User: The target is a DUF2267 domain-containing protein from Streptomyces: MTYGTFLSEVRDRGNYPDRGEAVRVSEAVMTLLGARLQPASARHLASQLPERMAGTVTHDGRGATTWSEGEFVERVRQATGAENTGVARRHAEAVCQTICDQVSGGERNKLLSQLPSGYAPLFGHPELH
The starting binder is an antibody Fv: VH: QVQLQESGPGLVKPSETLSLTCTVSGFSDDDDVFHWVRQAPGKGLEWLGVIDDDGEKSYNTPFTSRLTISVDTSKNQFSLKLSSVTAADTAVYYCARDFFGRLDHWGQGTLVTVSS VL: EIVLTQSPDFQSVTPKEKVTITCRASQSSSESLHWYQQKPDQSPKLLIKHAFFLLSGIPSRFSGSGSGTDFTLTINSLEAEDAATYYCQQQKNSNATFGQGTKLEIK

Predicted structure:
């Protein structure tokens, strides 16, 4: 999937009126998702994303976090300037669900298994226990 | 990595046109967006305008009548012209790269003095 | 139009102190807020993106917080090299907006 196709899908899922918002929301959410993953996991995810977006996901381990789903959504609210957590959750969903369409089923399963089960709905999947 | 370098005359007479060039080096295949920002001595940062590699641009409102920003993609350069300068236009002028709404790379700046 | 107002304009500080700088937007926007550090005779350097996210290589004594219209930059234990001017910035419709700056000097 190309960078343009990725952004078109984010724009459609998030119902964004312009491409610039889709671009900035995508970068912010992917930055935070990458920070929530171990460096090796972030690199594996990045290898299946458009090259222009891959750099926003990778990190050297210094910024790694242990956010719960609720904490993650609050960070998305802060990073994107979203008015409330409902808007921020929709931002996160638009980007995370686009990532799921882009990556292989194996990468998706690895990603979800490394995150707390509460994250699964952000990716369009039922929470597993 | 991308590097930015401002060049142009350091002294400009009042009422004349200030003309600067920013040279971009280091390879990038991305759509690049560049800003001009200036800083009068002892003062804060003042955004002047932005241009993308398609030549689309936007200027800060006080400068719309005097400012022209342009791009020459064949030379990896973008330029600033500010007409009818006064002493108030004395400043360090920076070019900077836009990366997802923030300025992540800056040139070292060039001082332009407007004086008789 | 968004106006970013920083406080204080100037502060004289002692090493090891905790320093807090504020940035207030005139209205809420759907855009990220970023912080820059500018040391004397140097170009500005991006310090914090997305209100709270430290760039690689930035010391952990720096932190950012805030949302909506009110944002803060905190230096938890000031070092001498942190004497600089700090700017907040947002972008709207391709237009960059900077706060007026906060200058920190060592006593």
């Amino acid at each position: 999937m190309t960078y343009g196709t990725f952004l078109s899908e984010v724009r459609d899922r998030g119902n964004y009126p312009d491409r610039g918002e889709a671009v900035r929301v995508s970068e912010a959410v992917m930055t935070l998702l990458g920070a929530r993953l171990q460096p090796a996991s972030a690199r594996h995810l990045a290898s299946q994303l458009p090259e222009r977006m891959a750099g926003t996901v990778t990190h050297d381990g210094r910024g790694a976090t242990t956010w719960s789903e609720g904490e993650f959504v609050e960070r998305v609210r802060q990073a994107t300037g979203a008015e409330n957590t409902g808007v921020a959750r929709r931002h996160a969903e638009a980007v995370c669900q686009t990532i799921c369409d882009q990556v292989s089923g194996g990468e998706r399963n690895k990603l979800l298994s490394q995150l707390p089960s509460g994250y699964a709905p952000l990716f369009g999947h039922p929470e597993l226990h | 990595q991308v590097q930015l370098q401002e060049s142009g005359p350091g002294l400009v007479k009042p009422s004349e046109t200030l003309s600067l060039t920013c040279t971009v080096s280091g390879f990038s295949d991305d759509d690049d967006v560049f800003h001009w920002v200036r800083q009068a001595p002892g003062k804060g940062l003042e955004w002047l305008g932005v241009i993308d590699d398609d030549g689309e641009k936007s200027y800060n409102t006080p400068f719309t009548s005097r400012l022209t920003i342009s791009v020459d993609t064949s030379k990896n350069q973008f330029s600033l012209k500010l007409s009818s300068v006064t002493a108030a236009d004395t400043a360090v002028y920076y070019c900077a790269r836009d990366f997802f709404g923030r300025l992540d790379h800056w040139g070292q700046g060039t001082l332009v003095t407007v004086s008789s | 139009e968004i106006v970013l107002t920083q406080s204080p304009d100037f502060q004289s500080v002692t090493p090891k102190e905790k320093v807090t700088i504020t940035c207030r937007a005139s209205q809420s926007s759907s855009e990220s807020l970023h912080w820059y550090q500018q040391k004397p005779d140097q170009s500005p350097k991006l310090l914090i993106k997305h209100a709270f996210f430290l760039l690689s290589g930035i010391p952990s004594r720096f932190s950012g917080s805030g949302s909506g219209t009110d944002f803060t930059l905190t230096i938890n234990s000031l070092e001498a090299e942190d004497a600089a001017t700090y700017y907040c910035q947002q972008q709207k419709n391709s237009n960059a907006t900077f706060g007026q700056g906060t200058k920190l000097e060592i006593k």
Where do they meet?

Model: On a mostly helical surface. Every structure and outcome here is computed, with nothing measured, and numbering is sequential along each chain. Target E27 forms salt bridges with heavy-chain R102 and light-chain K49, and target R24 with light-chain E31. Light-chain CDR-L2 covers a largely nonpolar patch including target A28, L32 and A79.

User: Does light-chain E31M leave binding better or worse than the start?

Model: Far worse, by prediction. The CDR-L1 glutamate lies against target R24 and pairs with its charge. Methionine cannot make that salt bridge, which may be why the mutant has no reliable pose.

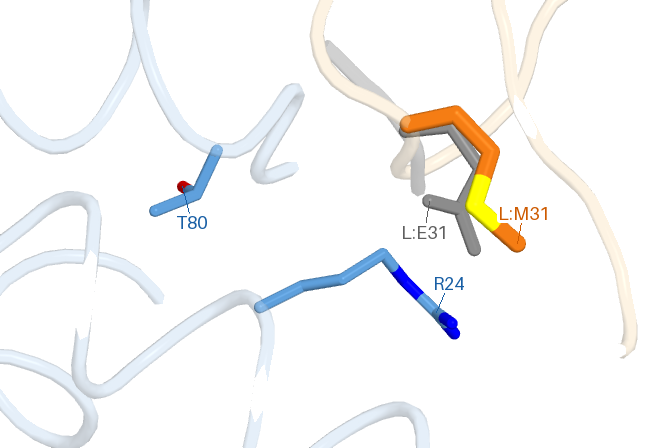
Light-chain E31M by target R24 and T80, with the old side chain gray, the new one orange and target residues blue. In every panel, a dashed line is a polar contact in that particular model; some don't hold up in repeat predictions, and the text doesn't count them.

User: Tell me whether light-chain F52P affects binding.

Model: It seems to: predicted binding weakens sharply. The CDR-L2 phenylalanine rests against target L32, R75, Q78 and A79, while the mutant cannot be placed confidently. Proline removes the aromatic surface and may also distort the loop.

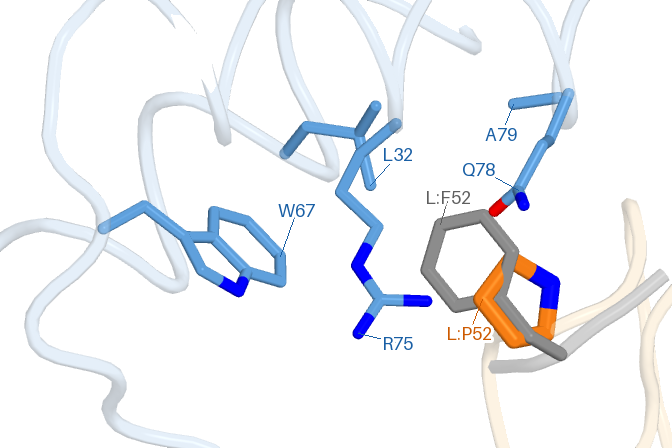
Light-chain F52P laid onto the earlier pose, with target L32, W67, R75, Q78 and A79.

User: For heavy-chain R102N, is my colleague right to expect poorer binding?

Model: Yes, it is predicted to be weaker. The CDR-H3 arginine forms a salt bridge with target E27, which the shorter, neutral asparagine hardly reaches.

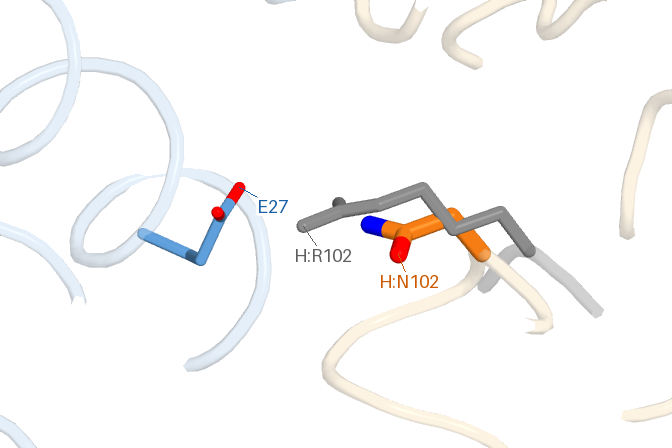
Heavy-chain R102N beside target E27.

User: Which direction does affinity move with heavy-chain R102Y?

Model: Upward, in the prediction, making this the running best. Tyrosine replaces the salt bridge to target E27 with a hydrogen bond and packing, so reach and fit seem to matter more than charge. Target R52 also switches its salt bridge from heavy-chain D31 to D32.

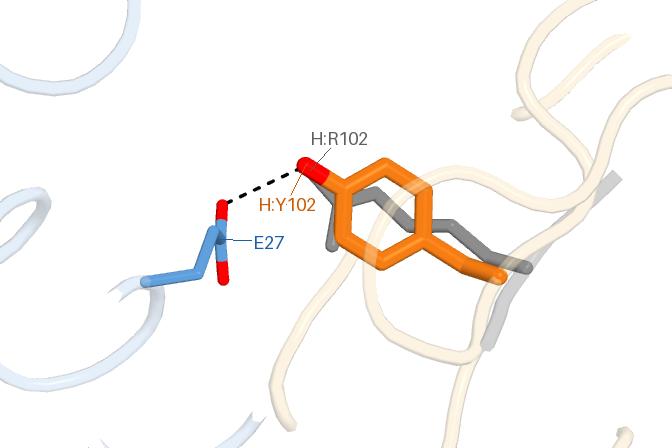
Heavy-chain R102Y beside target E27.

User: Do light-chain E31M and F52N together bind better or worse than that running best?

Model: Far worse, as modelled. The original residues supply the salt bridge to target R24 and the packing around target L32 and W67, and no dependable pose emerges without them. This mutant cannot separate the two effects.

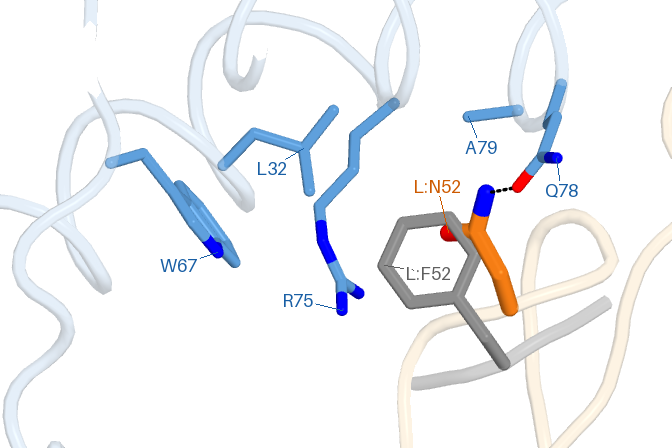
Light-chain F52N with target L32, W67, R75, Q78 and A79.

User: Does heavy-chain F100W affect binding?

Model: Apparently: computed binding weakens. In CDR-H3, phenylalanine contacts target V23, E27 and R52. Tryptophan keeps the first two and trades R52 for target Y3 and M53. The larger ring may fit less comfortably, though the contacts do not settle why.

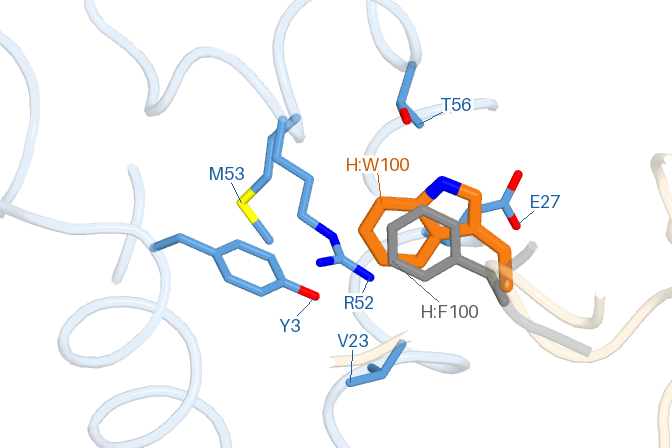
Heavy-chain F100W among target Y3, V23, E27, R52, M53 and T56.

User: With heavy-chain D29I, is binding poorer, as my colleague thinks?

Model: No, predicted binding is comparable, and the running best stands. The CDR-H1 aspartate pairs with target R52, whereas isoleucine makes no lasting contact. Target R19 meanwhile swaps partners from heavy-chain D31 to D53, suggesting that the salt bridges here are adaptable.

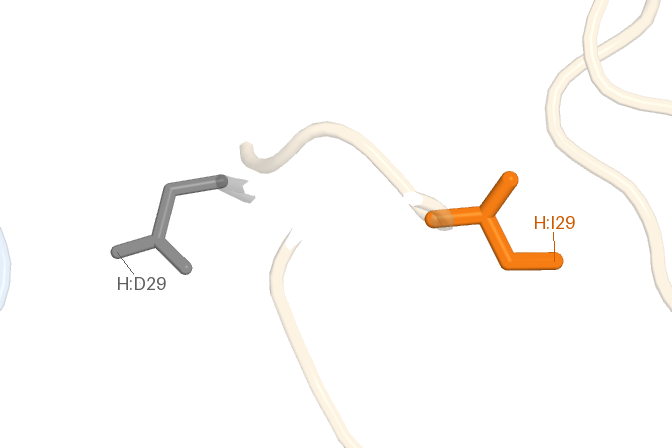
Heavy-chain D29I, with the old binder laid onto the new pose and no target residue near enough to draw.

User: Which way does affinity go with light-chain H50R?

Model: Steeply downward, by prediction. The CDR-L2 histidine hydrogen-bonds to both target E27 and the backbone of target A79. Arginine gains a salt bridge to E27 and still touches target A28 and A79, but loses the backbone bond. A compact ring linking both points seems preferable to added charge.

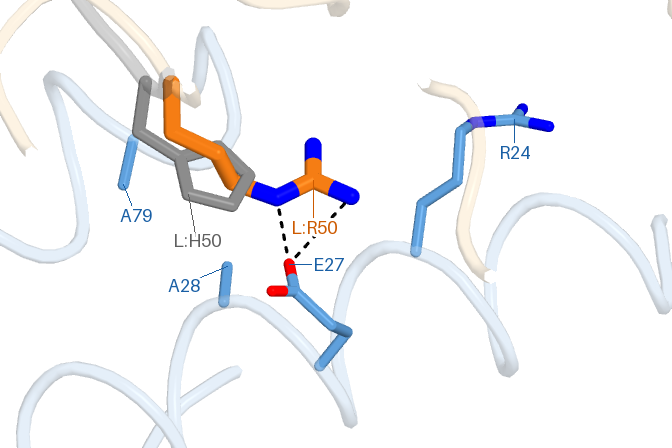
Light-chain H50R with target R24, E27, A28 and A79.

User: Is binding better or worse with light-chain S32H?

Model: Far worse, as computed. The CDR-L1 serine hydrogen-bonds to the backbone of target A79. Histidine keeps that bond and adds packing against target R24, A79 and T80. The contacts do not explain the drop, although crowding is possible.

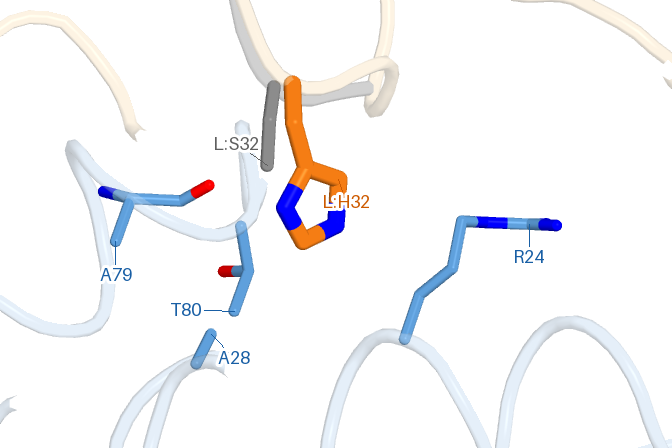
Light-chain S32H with target R24, A28, A79 and T80.

User: Tell me whether light-chain S32D changes binding.

Model: It seems to: modelled binding weakens greatly. Aspartate touches target A79 but loses serine's backbone bond, plausibly because it has no hydrogen to donate. The neighbouring salt bridge from light-chain E31 to target R24 also disappears.

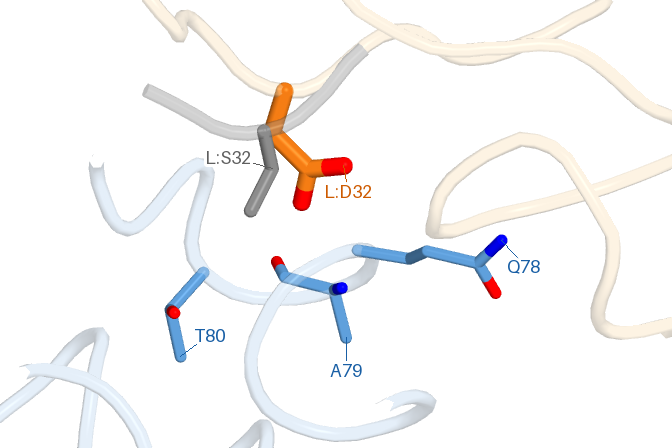
Light-chain S32D with target Q78, A79 and T80.

User: Take heavy-chain V33T with light-chain Q91L. Is my colleague right to expect poorer binding?

Model: No, predicted binding is stronger, and both edits join the running best. Heavy-chain position 33, in CDR-H1, has no stable target contact before or after. In CDR-L3, leucine just grazes target R24, where glutamine has no steady contact. Heavy-chain F100 gains packing against target T56. The benefit may be indirect, and neither edit can take sole credit.

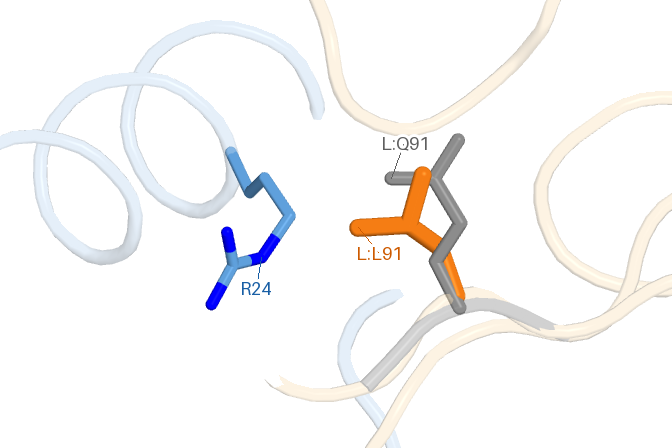
Light-chain Q91L beside target R24.

User: Where does affinity move with light-chain A51V?

Model: Upward, as modelled, so this edit is carried forward too. The CDR-L2 alanine has no persistent contact, while valine reaches target Q78. The backbone of light-chain framework G66 also gains a hydrogen bond to Q78, so the modest extra bulk may help seat that residue.

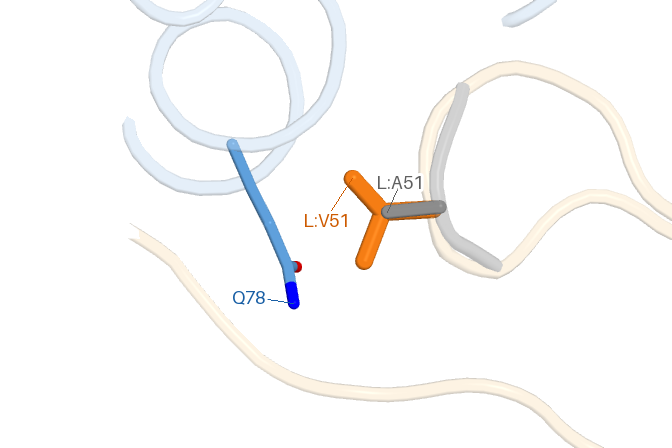
Light-chain A51V beside target Q78.

User: Does heavy-chain G101E leave binding better or worse than the running best?

Model: Far worse, by prediction. The CDR-H3 glycine only brushes target R24, while glutamate packs against it and forms a salt bridge. However, heavy-chain D31 and F99 lose their hold on target Y3, which heavy-chain F100 now touches. That rearrangement may cost more than the charge pair earns.

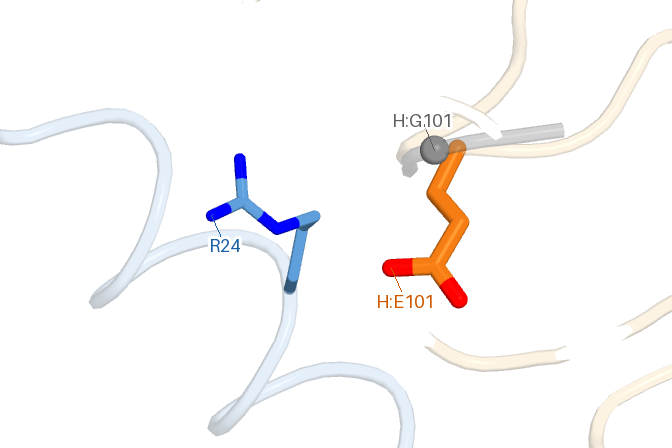
Heavy-chain G101E beside target R24.

User: Does heavy-chain G101R affect binding?

Model: It doesn't appear to in the prediction, so glycine stays. Arginine lies against target G20 and R24, but other contacts lapse, including heavy-chain F100 with target V23. Gains and losses may cancel, and size alone seems not to explain the glutamate result.

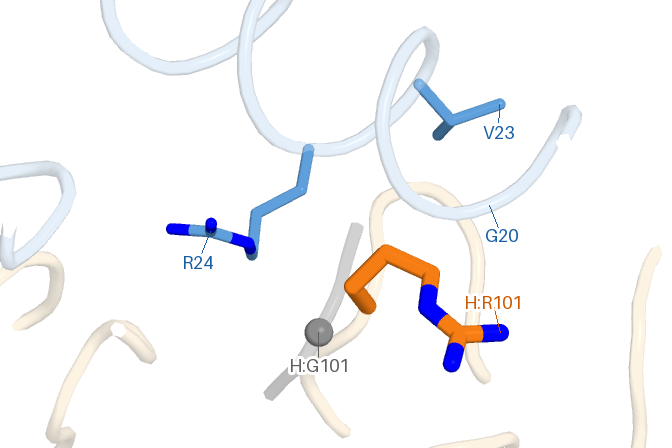
Heavy-chain G101R with target G20, V23 and R24.

User: For light-chain F52N alone, is binding poorer, as my colleague thinks?

Model: Yes, it is predicted to be much poorer. Phenylalanine contacts target L32, W67, R75 and Q78, whereas asparagine offers only a hydrogen bond to Q78, and light-chain G66 loses its own. A small polar group apparently cannot replace the ring.

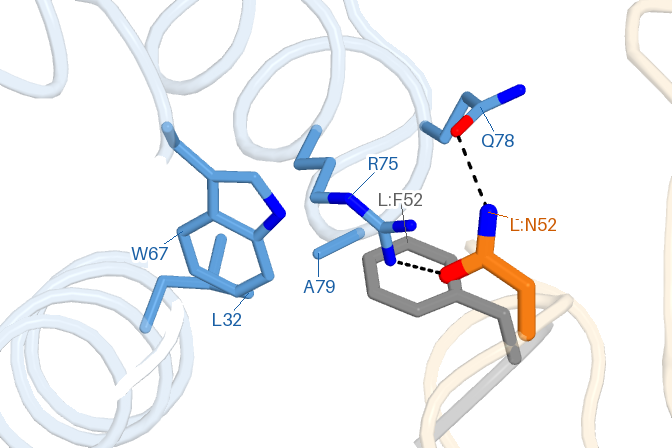
Light-chain F52N with target L32, W67, R75, Q78 and A79.

User: Which direction does affinity move with heavy-chain Y102S plus light-chain F52N?

Model: Far downward, as computed. The edits remove the tyrosine that holds target E27 and the phenylalanine against target L32 and W67, leaving no trustworthy pose. Since F52N is already very costly alone, the serine's share is unclear.

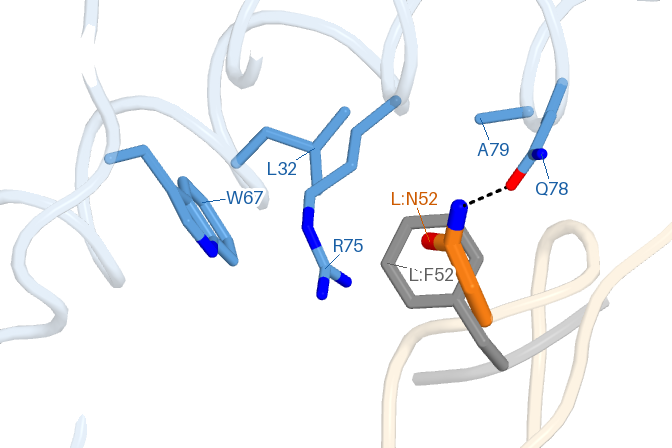
Light-chain F52N with target L32, W67, R75, Q78 and A79.

User: Is binding better or worse with light-chain F52W?

Model: Far worse, by prediction. Tryptophan keeps target L32, W67 and R75 but loses Q78. Light-chain G66 also loses its bond to Q78, and light-chain F53 leaves target A35. The bigger ring may push its neighbours out of place.

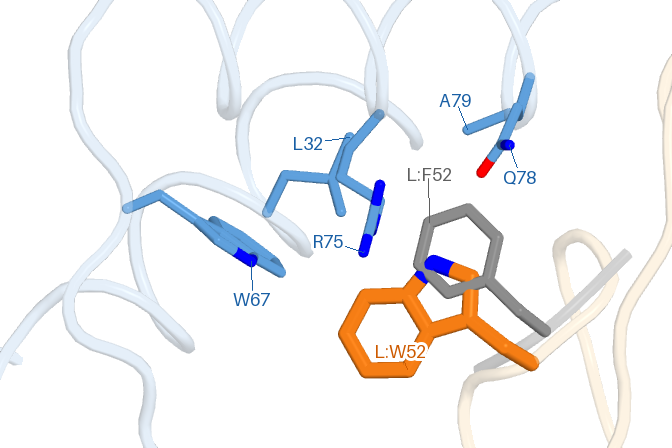
Light-chain F52W with target L32, W67, R75, Q78 and A79.

User: Which design is best overall?

Model: The one with heavy-chain V33T and R102Y and light-chain A51V and Q91L. Its interface is modelled confidently, and it is predicted to bind far better than the start: VH: QVQLQESGPGLVKPSETLSLTCTVSGFSDDDDTFHWVRQAPGKGLEWLGVIDDDGEKSYNTPFTSRLTISVDTSKNQFSLKLSSVTAADTAVYYCARDFFGYLDHWGQGTLVTVSS VL: EIVLTQSPDFQSVTPKEKVTITCRASQSSSESLHWYQQKPDQSPKLLIKHVFFLLSGIPSRFSGSGSGTDFTLTINSLEAEDAATYYCQQLKNSNATFGQGTKLEIK

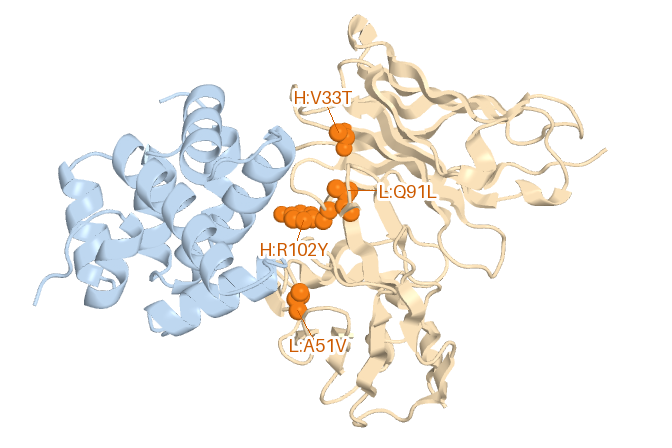
The whole final complex, with the target pale blue, the binder pale orange and side chains that differ from the start as orange spheres.

User: What does this target want from a binder?

Model: The predictions favor closely fitted side chains. On the light chain, that means phenylalanine at 52 against target L32 and W67, valine at 51 against target Q78, histidine at 50 linking target E27 and A79, a small hydrogen-bond donor like serine at 32, and glutamate at 31 for target R24. On the heavy chain, they favor tyrosine at 102 for target E27 and phenylalanine at 100 by target V23. Heavy-chain T33 and light-chain L91 are supported only as a pair.

They disfavor enlarging either phenylalanine to tryptophan, putting proline or asparagine at light-chain 52, and placing an acid at light-chain 32 or heavy-chain 101. An added salt bridge is no guarantee of better predicted binding when existing hydrogen bonds or packing are lost with it.